# Design review: a nanobody against a barstar domain protein

The starting design was a 112-residue nanobody (VHH) modelled against a barstar (barnase inhibitor) domain-containing protein from Actinomycetes. It sat across several target helices and the neighbouring strands, touching them with all three CDRs. Structures and outcomes alike were computed, and no gain or loss in binding was checked by experiment.

Target sequence: MGTTEQAVEQARSAGAYAHVIDGSELVSKRTMLDAIAAQLSFPEWAGRNLDALYDCLIDLSWLPRGEHVLVWSNHRVLAEHDPKAYRGIGSVLVAAAQESGERVFRAVCTTD

Starting nanobody: EVQLVESGGGLVQAGGSLRLSCVASGITIVFHAIAWYRQPPGNERDWVATIQFDVTVYADSVKGRFTVSRDNAKNTLYLQMNSLEPEDTATYYCWDDFSKIWGQGTLVTVSS

Predicted complex (target, then binder):
Amino acid sequence: MGTTEQAVEQARSAGAYAHVIDGSELVSKRTMLDAIAAQLSFPEWAGRNLDALYDCLIDLSWLPRGEHVLVWSNHRVLAEHDPKAYRGIGSVLVAAAQESGERVFRAVCTTD
Amino acid sequence: EVQLVESGGGLVQAGGSLRLSCVASGITIVFHAIAWYRQPPGNERDWVATIQFDVTVYADSVKGRFTVSRDNAKNTLYLQMNSLEPEDTATYYCWDDFSKIWGQGTLVTVSS
């Protein structure tokens, strides 16, 4: 229900690609941006800022066609340590998920 | 099983206000992107707003008039609609983006 394993299973059963990041050590904007970029294989030219994050999330052309779900475990670590970054990154994730295309981004968070 | 149940629709005069509710079961709404959509009579469903990560994004047509809020203890999402216009007449649905589940809808009629 709220577990990472359950979120991954649900995404995959719907035909999506699940991408898990462990939020337990992600305490800042930079560490979160680095984790997302690594997990979704962002190109080397992508900057580590919110505009670059958005541009990459609505693109995803380097990944297979279909839905890509970011499963963000321990998401409250960032909310507690860097609430401004949590809101900023959250805004980008929500906005990017509104875009349509051959690659569709979604996010879900979990507490484990 | 995932279920979303909307309520609070009705007949209201132009300029009036109305608050819709979406009660969720089978998911924890704070973890998912939850959206409001509306379907005007004879038209397609239009996106209204999405909340996730304590961030809400709104369609331009409703900015400043509609407000989304969430009561996590009741697993309930709200849509506060102010300054209603006849063009806001529609069936309003909530949508869980991760589970791909729609509610049944609640009809809002705004009379001039």
């Amino acid at each position: 229900m709220g577990t990472t394993e359950q979120a991954v299973e649900q995404a995959r059963s719907a035909g999506a690609y699940a991408h898990v990041i462990d939020g337990s050590e992600l305490v800042s904007k930079r560490t979160m941006l680095d984790a997302i970029a690594a997990q979704l294989s962002f190109p080397e030219w992508a900057g580590r800022n919110l505009d670059a994050l958005y541009d990459c999330l609505i693109d995803l052309s380097w990944l297979p066609r279909g839905e890509h779900v970011l499963v963000w475990s321990n998401h409250r670590v960032l909310a507690e340590h860097d609430p401004k970054a949590y809101r900023g990154i959250g805004s980008v994730l929500v906005a990017a998920a509104q875009e349509s295309g051959e690659r569709v981004f979604r996010a879900v968070c979990t507490t484990d | 099983e995932v279920q979303l149940v909307e309520s609070g629709g009705g007949l209201v005069q132009a300029g009036g206000s109305l608050r819709l509710s979406c009660v969720a079961s089978g998911i924890t709404i704070v973890f998912h992107a939850i959206a409001w959509y509306r379907q005007p009579p004879g038209n397609e469903r239009d996106w209204v707003a999405t909340i996730q990560f304590d961030v809400t994004v709104y369609a331009d047509s409703v900015k400043g008039r509609f407000t989304v809020s969430r009561d996590n203890a009741k697993n309930t999402l709200y849509l506060q609609m102010n300054s209603l216009e006849p063009e806001d007449t529609a069936t309003y649905y909530c949508w869980d983006d991760f589970s791909k589940i729609w509610g049944q809808g609640t009809l809002v009629t705004v009379s001039s």

Numbering is sequential along each chain, not an antibody scheme. In CDR1, F31 made a backbone hydrogen bond with target C109. In CDR2, F53 lay among target W72, Y86, G90, L93, A107 and C109, while T50 and framework W47 hydrogen-bonded to target Q98. In CDR3, D97 formed a salt bridge with target R106, and F98 rested against target A7, Q10, A11, V69 and V108.

Each step made substitutions in the current lead, initially this design, and was compared with it.

## Step 1: V30M, V55I, D97S, K100R

V30M, V55I, D97S and K100R were predicted to weaken binding sharply. No reliable pose emerged. D97S removed the charge that had paired with target R106, a plausible cost, though the larger residue at 55 could also have crowded target R87 and S91. The starting design remained the lead.

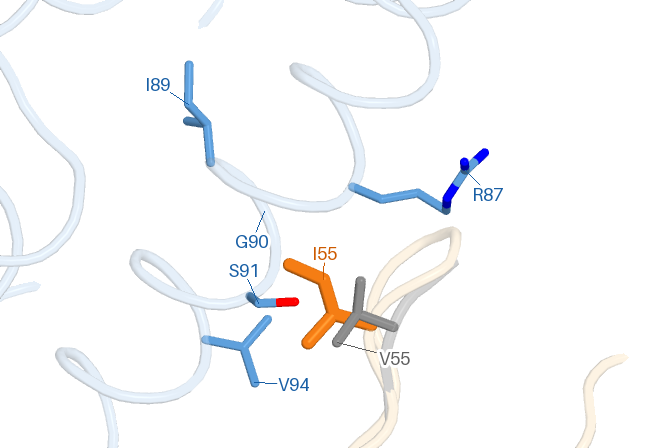
V55I on the earlier pose near target R87, S91 and V94, with the old side chain gray, the new one orange and target residues blue. Dashes in these pictures mark polar contacts in a single prediction; a bond that most other predictions lack is treated as absent in the text.

## Step 2: F53G, F98N

With F53G and F98N, predicted binding was far weaker. The model could not place the variant with confidence. Both rings had covered largely nonpolar target surfaces, which neither glycine nor a small polar amide could be expected to fill. The pair was dropped.

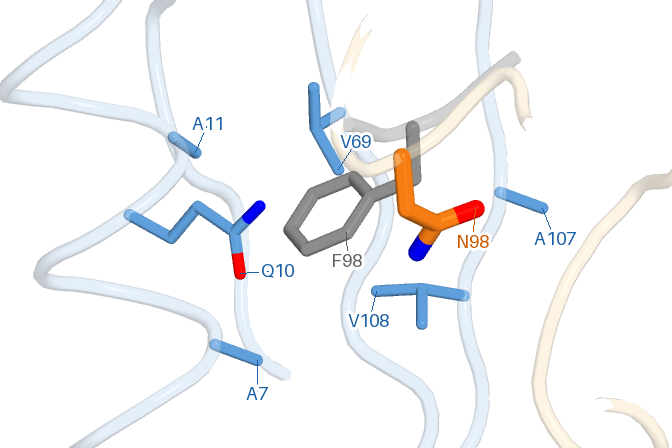
F98N laid onto the earlier pose, near target A7, Q10, V69 and V108.

## Step 3: F53Y, D97G

F53Y with D97G came out far behind in the prediction. The binding geometry became uncertain. Tyrosine may have pushed a hydroxyl into the greasy patch around target W72 and L93, while glycine could not pair with target R106. Neither was kept.

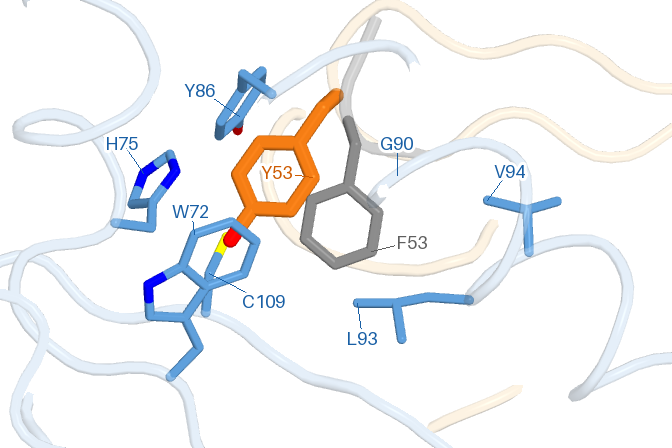
F53Y laid onto the earlier pose, near target W72, Y86 and L93.

## Step 4: G26Y, T28Y

G26Y and T28Y underperformed in silico and were discarded. Both CDR1 positions had only grazed target M1. Y28 still did, and Y26 found no lasting partner. The rings added no packing, but the contacts did not explain the decline.

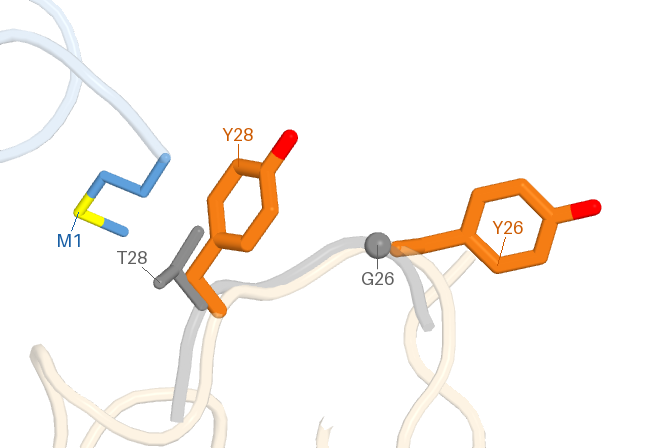
G26Y and T28Y beside target M1.

## Step 5: T50K, V55N

T50K and V55N weakened predicted binding greatly. No dependable pose was found. T50 had touched target V94 and hydrogen-bonded to target Q98, a close fit that a long, charged lysine probably could not reproduce. Asparagine also made position 55 polar, so the cause stayed ambiguous. The lead was unchanged.

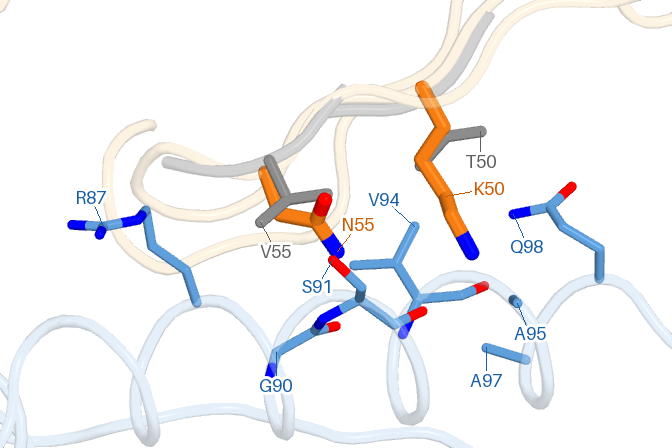
T50K and V55N laid onto the earlier pose, near target R87, S91, V94 and Q98.

## Step 6: T28G, Q52R, F53W, V55S

T28G, Q52R, F53W and V55S came out ahead in the prediction and became the current lead. The nanobody shifted. G28 took over from F31 the backbone hydrogen bond to target C109, I27 reached target V108, and V30 met target C109.

W53 lay along the helix at target R87, G90, S91 and V94, while F31 gained target W72, previously a partner of F53. R52 leaned on target V94 and Q98, replacing Q52's bond to the target A107 backbone. S55 had no steady partner, and W47 lost its bond to target Q98. Glycine may have let CDR1 approach the strand more closely, but no substitution was tested alone.

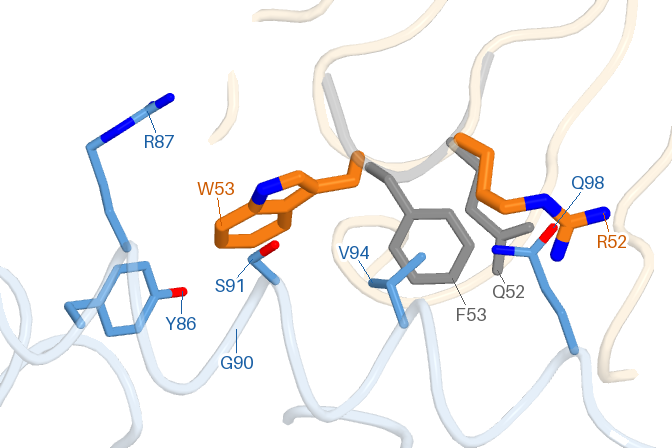
F53W and Q52R near target R87, S91, V94 and Q98, with the old binder laid onto the new pose.

## Step 7: G26R, I27F, G28S, D97N

Predicted binding was much weaker after G26R, I27F, G28S and D97N, which were not retained. The complex could not be modelled reliably. The set altered I27's fit against target A7 and V108, added a side chain where G28 met target C109, and neutralised D97 beside target R106. Any of these could have mattered.

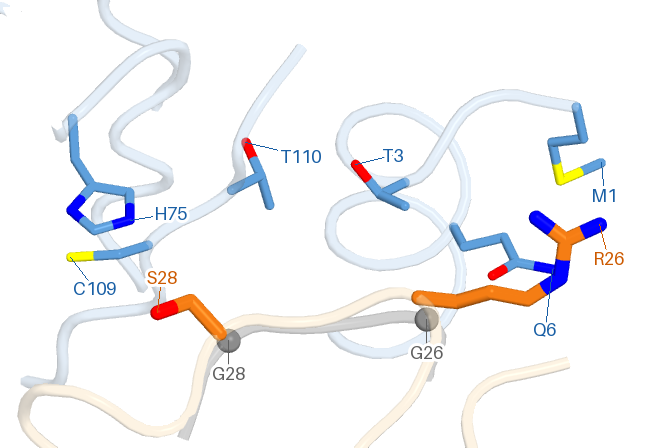
G26R and G28S near target T3, Q6 and C109.

## Step 8: H32N, R52Q

H32N and R52Q were predicted to strengthen binding, and both entered the current lead. N32 brushed target R106, A107 and V108, much as histidine had brushed the last two. The restored Q52 kept only a light touch on target Q98.

Elsewhere, F31 traded target V94 for L93, W53 gained a hydrogen bond to target S91, and F98 gained target A7, although backbone hydrogen bonds to target R76 and Q10 were lost. The smaller side chains may have let the neighbouring rings settle better.

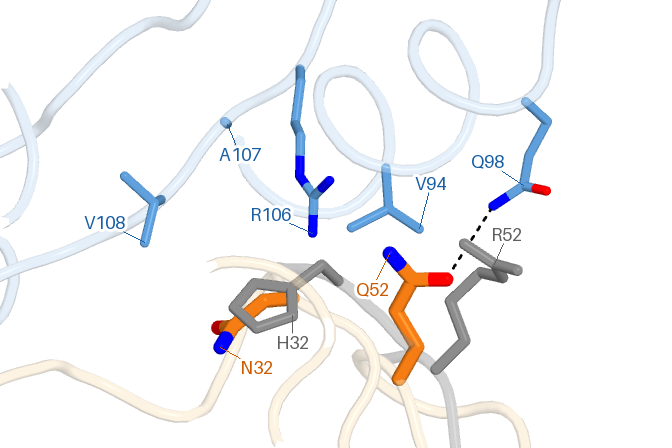
H32N and R52Q with target V94, Q98, R106, A107 and V108.

## Step 9: F31S, S99N

F31S and S99N underperformed badly in silico and were rejected. No credible pose remained. F31 had nestled among target W72, G90, L93 and C109, whereas S99 had only skimmed target Q10, so losing the ring was the likelier cause.

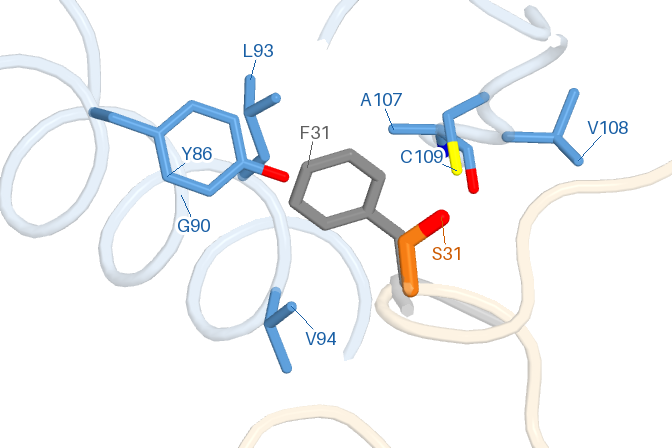
F31S laid onto the earlier pose, near target G90, L93 and C109.

## Step 10: G28T, S99L

The prediction put G28T with S99L far behind the current lead, which stood. Placement on the target was unresolved. Threonine had been accommodated at 28 in the starting pose, but its branch may not have fitted once that backbone bonded to target C109. Leucine beside target Q10 could also have contributed.

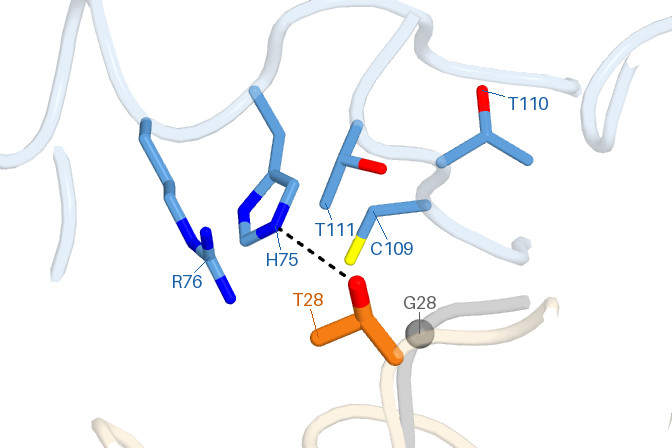
G28T near target H75, C109 and T110.

## Step 11: G28P, F31Y, F98I, S99K

G28P, F31Y, F98I and S99K gave far weaker predicted binding and were set aside. The model offered no trustworthy arrangement. Proline lacks a backbone NH and could have disrupted the pairing with target C109. The set also added a hydroxyl to F31's nonpolar site and removed the ring beside target V69 and V108.

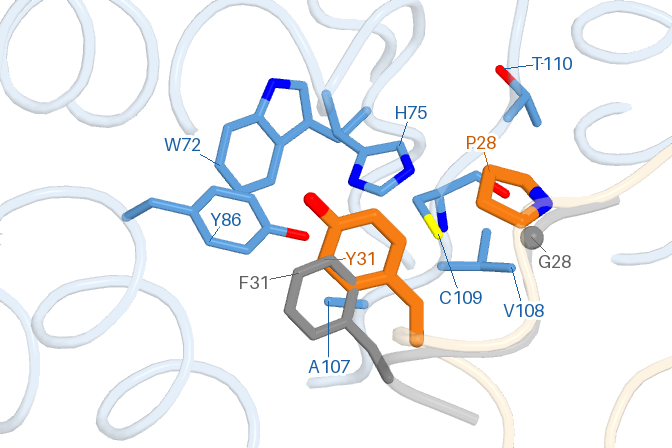
G28P and F31Y laid onto the earlier pose, near target W72, Y86 and C109.

## Step 12: G26V, F98H

G26V and F98H were predicted to weaken binding markedly and went no further. F98 had covered target A7, Q10, A11, V69, R106 and V108, whereas H98 retained only R106. D97's salt bridge also disappeared, and V26 merely grazed target Q10. The smaller, more polar ring probably suited this hydrophobic patch poorly.

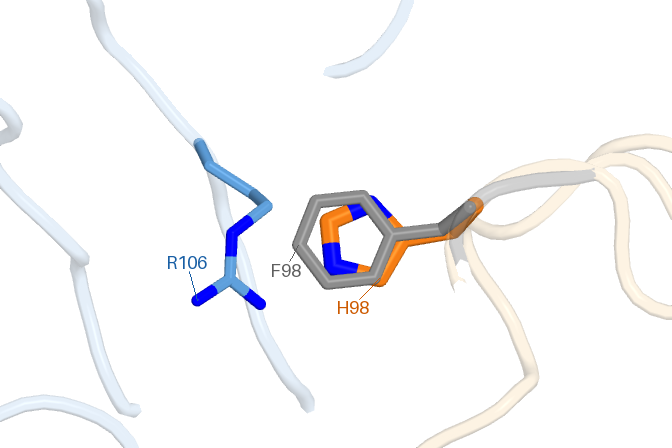
F98H beside target R106, with the old binder laid onto the new pose.

## Step 13: N32Y, K100D

N32Y with K100D fell far behind in the prediction, leaving the lead intact. No convincing pose was obtained. Tyrosine may have been too bulky beside the strand at target R106 to V108. K100 had scarcely touched target Q10, so the contacts said little about the charge reversal.

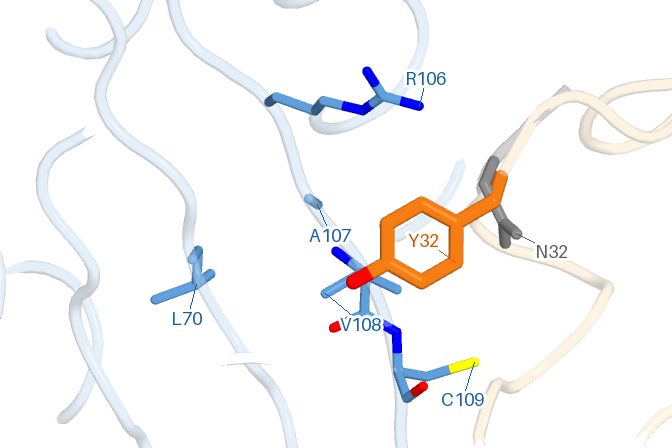
N32Y laid onto the earlier pose, near target R106, A107 and V108.

## Step 14: G28F, W53Y

G28F and W53Y underperformed heavily in silico and were abandoned. The docking geometry was left in doubt. Phenylalanine put bulk at the backbone contact with target C109, and tyrosine may have failed to reproduce W53's packing and hydrogen bond at target S91.

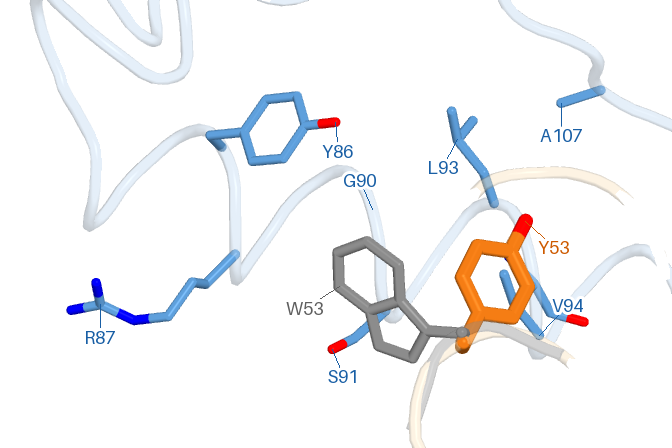
W53Y laid onto the earlier pose, near target Y86, G90, S91 and V94.

## Step 15: G26E, W53R

After G26E and W53R, predicted binding was drastically weaker, and neither was adopted. The model settled on no firm pose. Arginine replaced a flat ring over target G90 and V94 with a positive charge near target R87. That seemed more disruptive than altering G26, which had only brushed target T3.

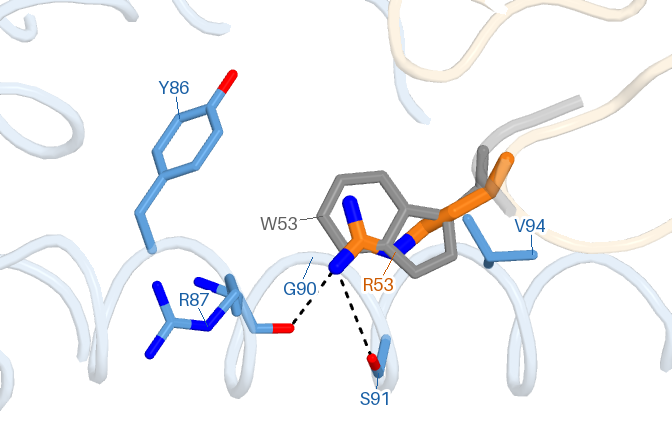
W53R near target R87, G90, S91 and V94.

## Step 16: G28N, W53F, S55V, D97S

G28N, W53F, S55V and D97S came out behind in the prediction, so the current lead held. The nanobody moved toward its starting arrangement. F53 returned to target W72 and L93, V55 met target R87 and G90, and F31 and W47 regained their hydrogen bonds to target C109 and Q98. N28 had no stable contact, and S97 lost the salt bridge to target R106. The recovered contacts apparently did not repay these losses.

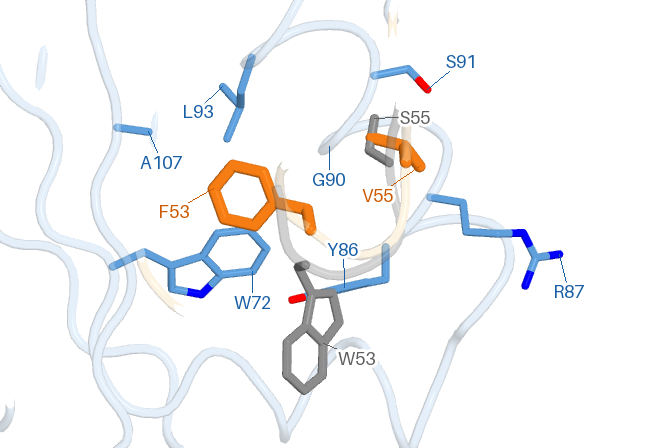
W53F and S55V near target W72, Y86, R87 and L93, with the old binder laid onto the new pose.

## Step 17: D97W, F98Y

D97W and F98Y were predicted to weaken binding severely and were not carried forward. A well-defined complex was lacking. Tryptophan could not form the salt bridge with target R106, and tyrosine brought a hydroxyl toward the nonpolar patch at target V69 and V108.

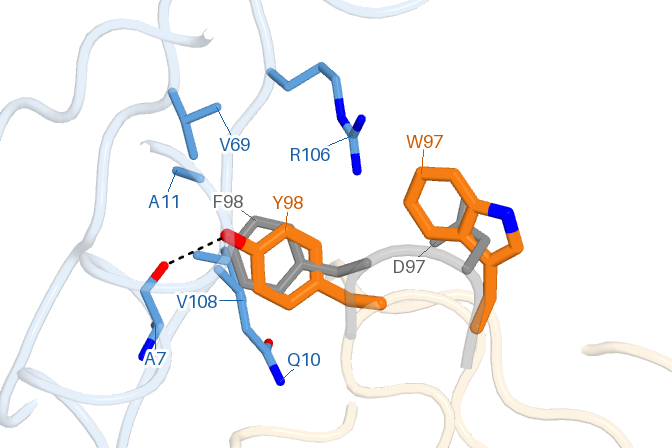
D97W and F98Y near target Q10, V69, R106 and V108.

## Step 18: A33P, W53F

A33P with W53F outperformed the current lead in silico and replaced it. This time F53 stayed on target R87, G90, S91 and V94, giving up tryptophan's Y86 contact and S91 hydrogen bond. P33 lightly touched target R106, where alanine had no steady contact. I27 gained target A7 and S99 gained target Q10, while F31 lost target L93 and F98 lost target A7. Proline may have stiffened the end of CDR1, but the contacts did not clearly explain the gain.

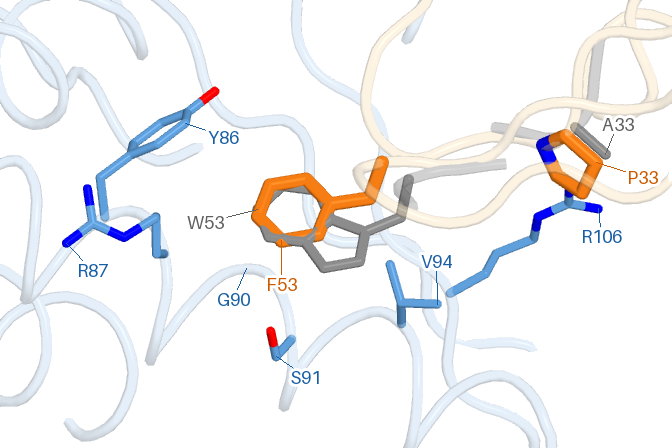
A33P and W53F near target G90, S91, V94 and R106.

## The final design

The step 18 design was the best overall, with a confidently modelled interface and much stronger predicted binding than the start. It differed by T28G, H32N, A33P and V55S, since positions 52 and 53 had returned to their original residues.

Final nanobody: EVQLVESGGGLVQAGGSLRLSCVASGIGIVFNPIAWYRQPPGNERDWVATIQFDSTVYADSVKGRFTVSRDNAKNTLYLQMNSLEPEDTATYYCWDDFSKIWGQGTLVTVSS

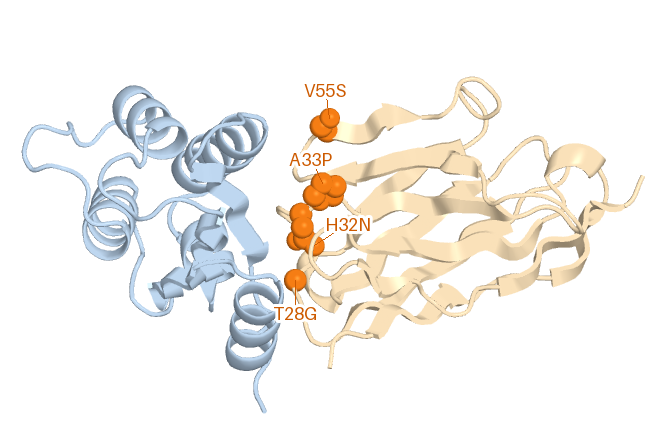
The final complex, with the target pale blue, the binder pale orange and side chains that differ from the start as orange spheres.

## What this target wants from a binder

Every step changed several residues, so these preferences were inferred. The predictions favored three aromatic anchors: F31 against target W72, Y86, G90, A107 and C109; phenylalanine or tryptophan at 53 along the helix at target G90 and V94; and F98 against target A11, V69 and V108.

Around these, they favored G28 pairing with the target C109 backbone, I27 and V30 packing alongside, and an acidic D97 facing target R106. Q52 hydrogen-bonded to target Q98, and compact residues at 32, 33 and 55 accompanied the gains.

The predictions argued against small, polar or charged replacements for the anchors, and even tyrosine appeared there only in losing variants. The same held for replacing G28 in the shifted pose, removing D97's charge, or adding bulk at 26 or 32.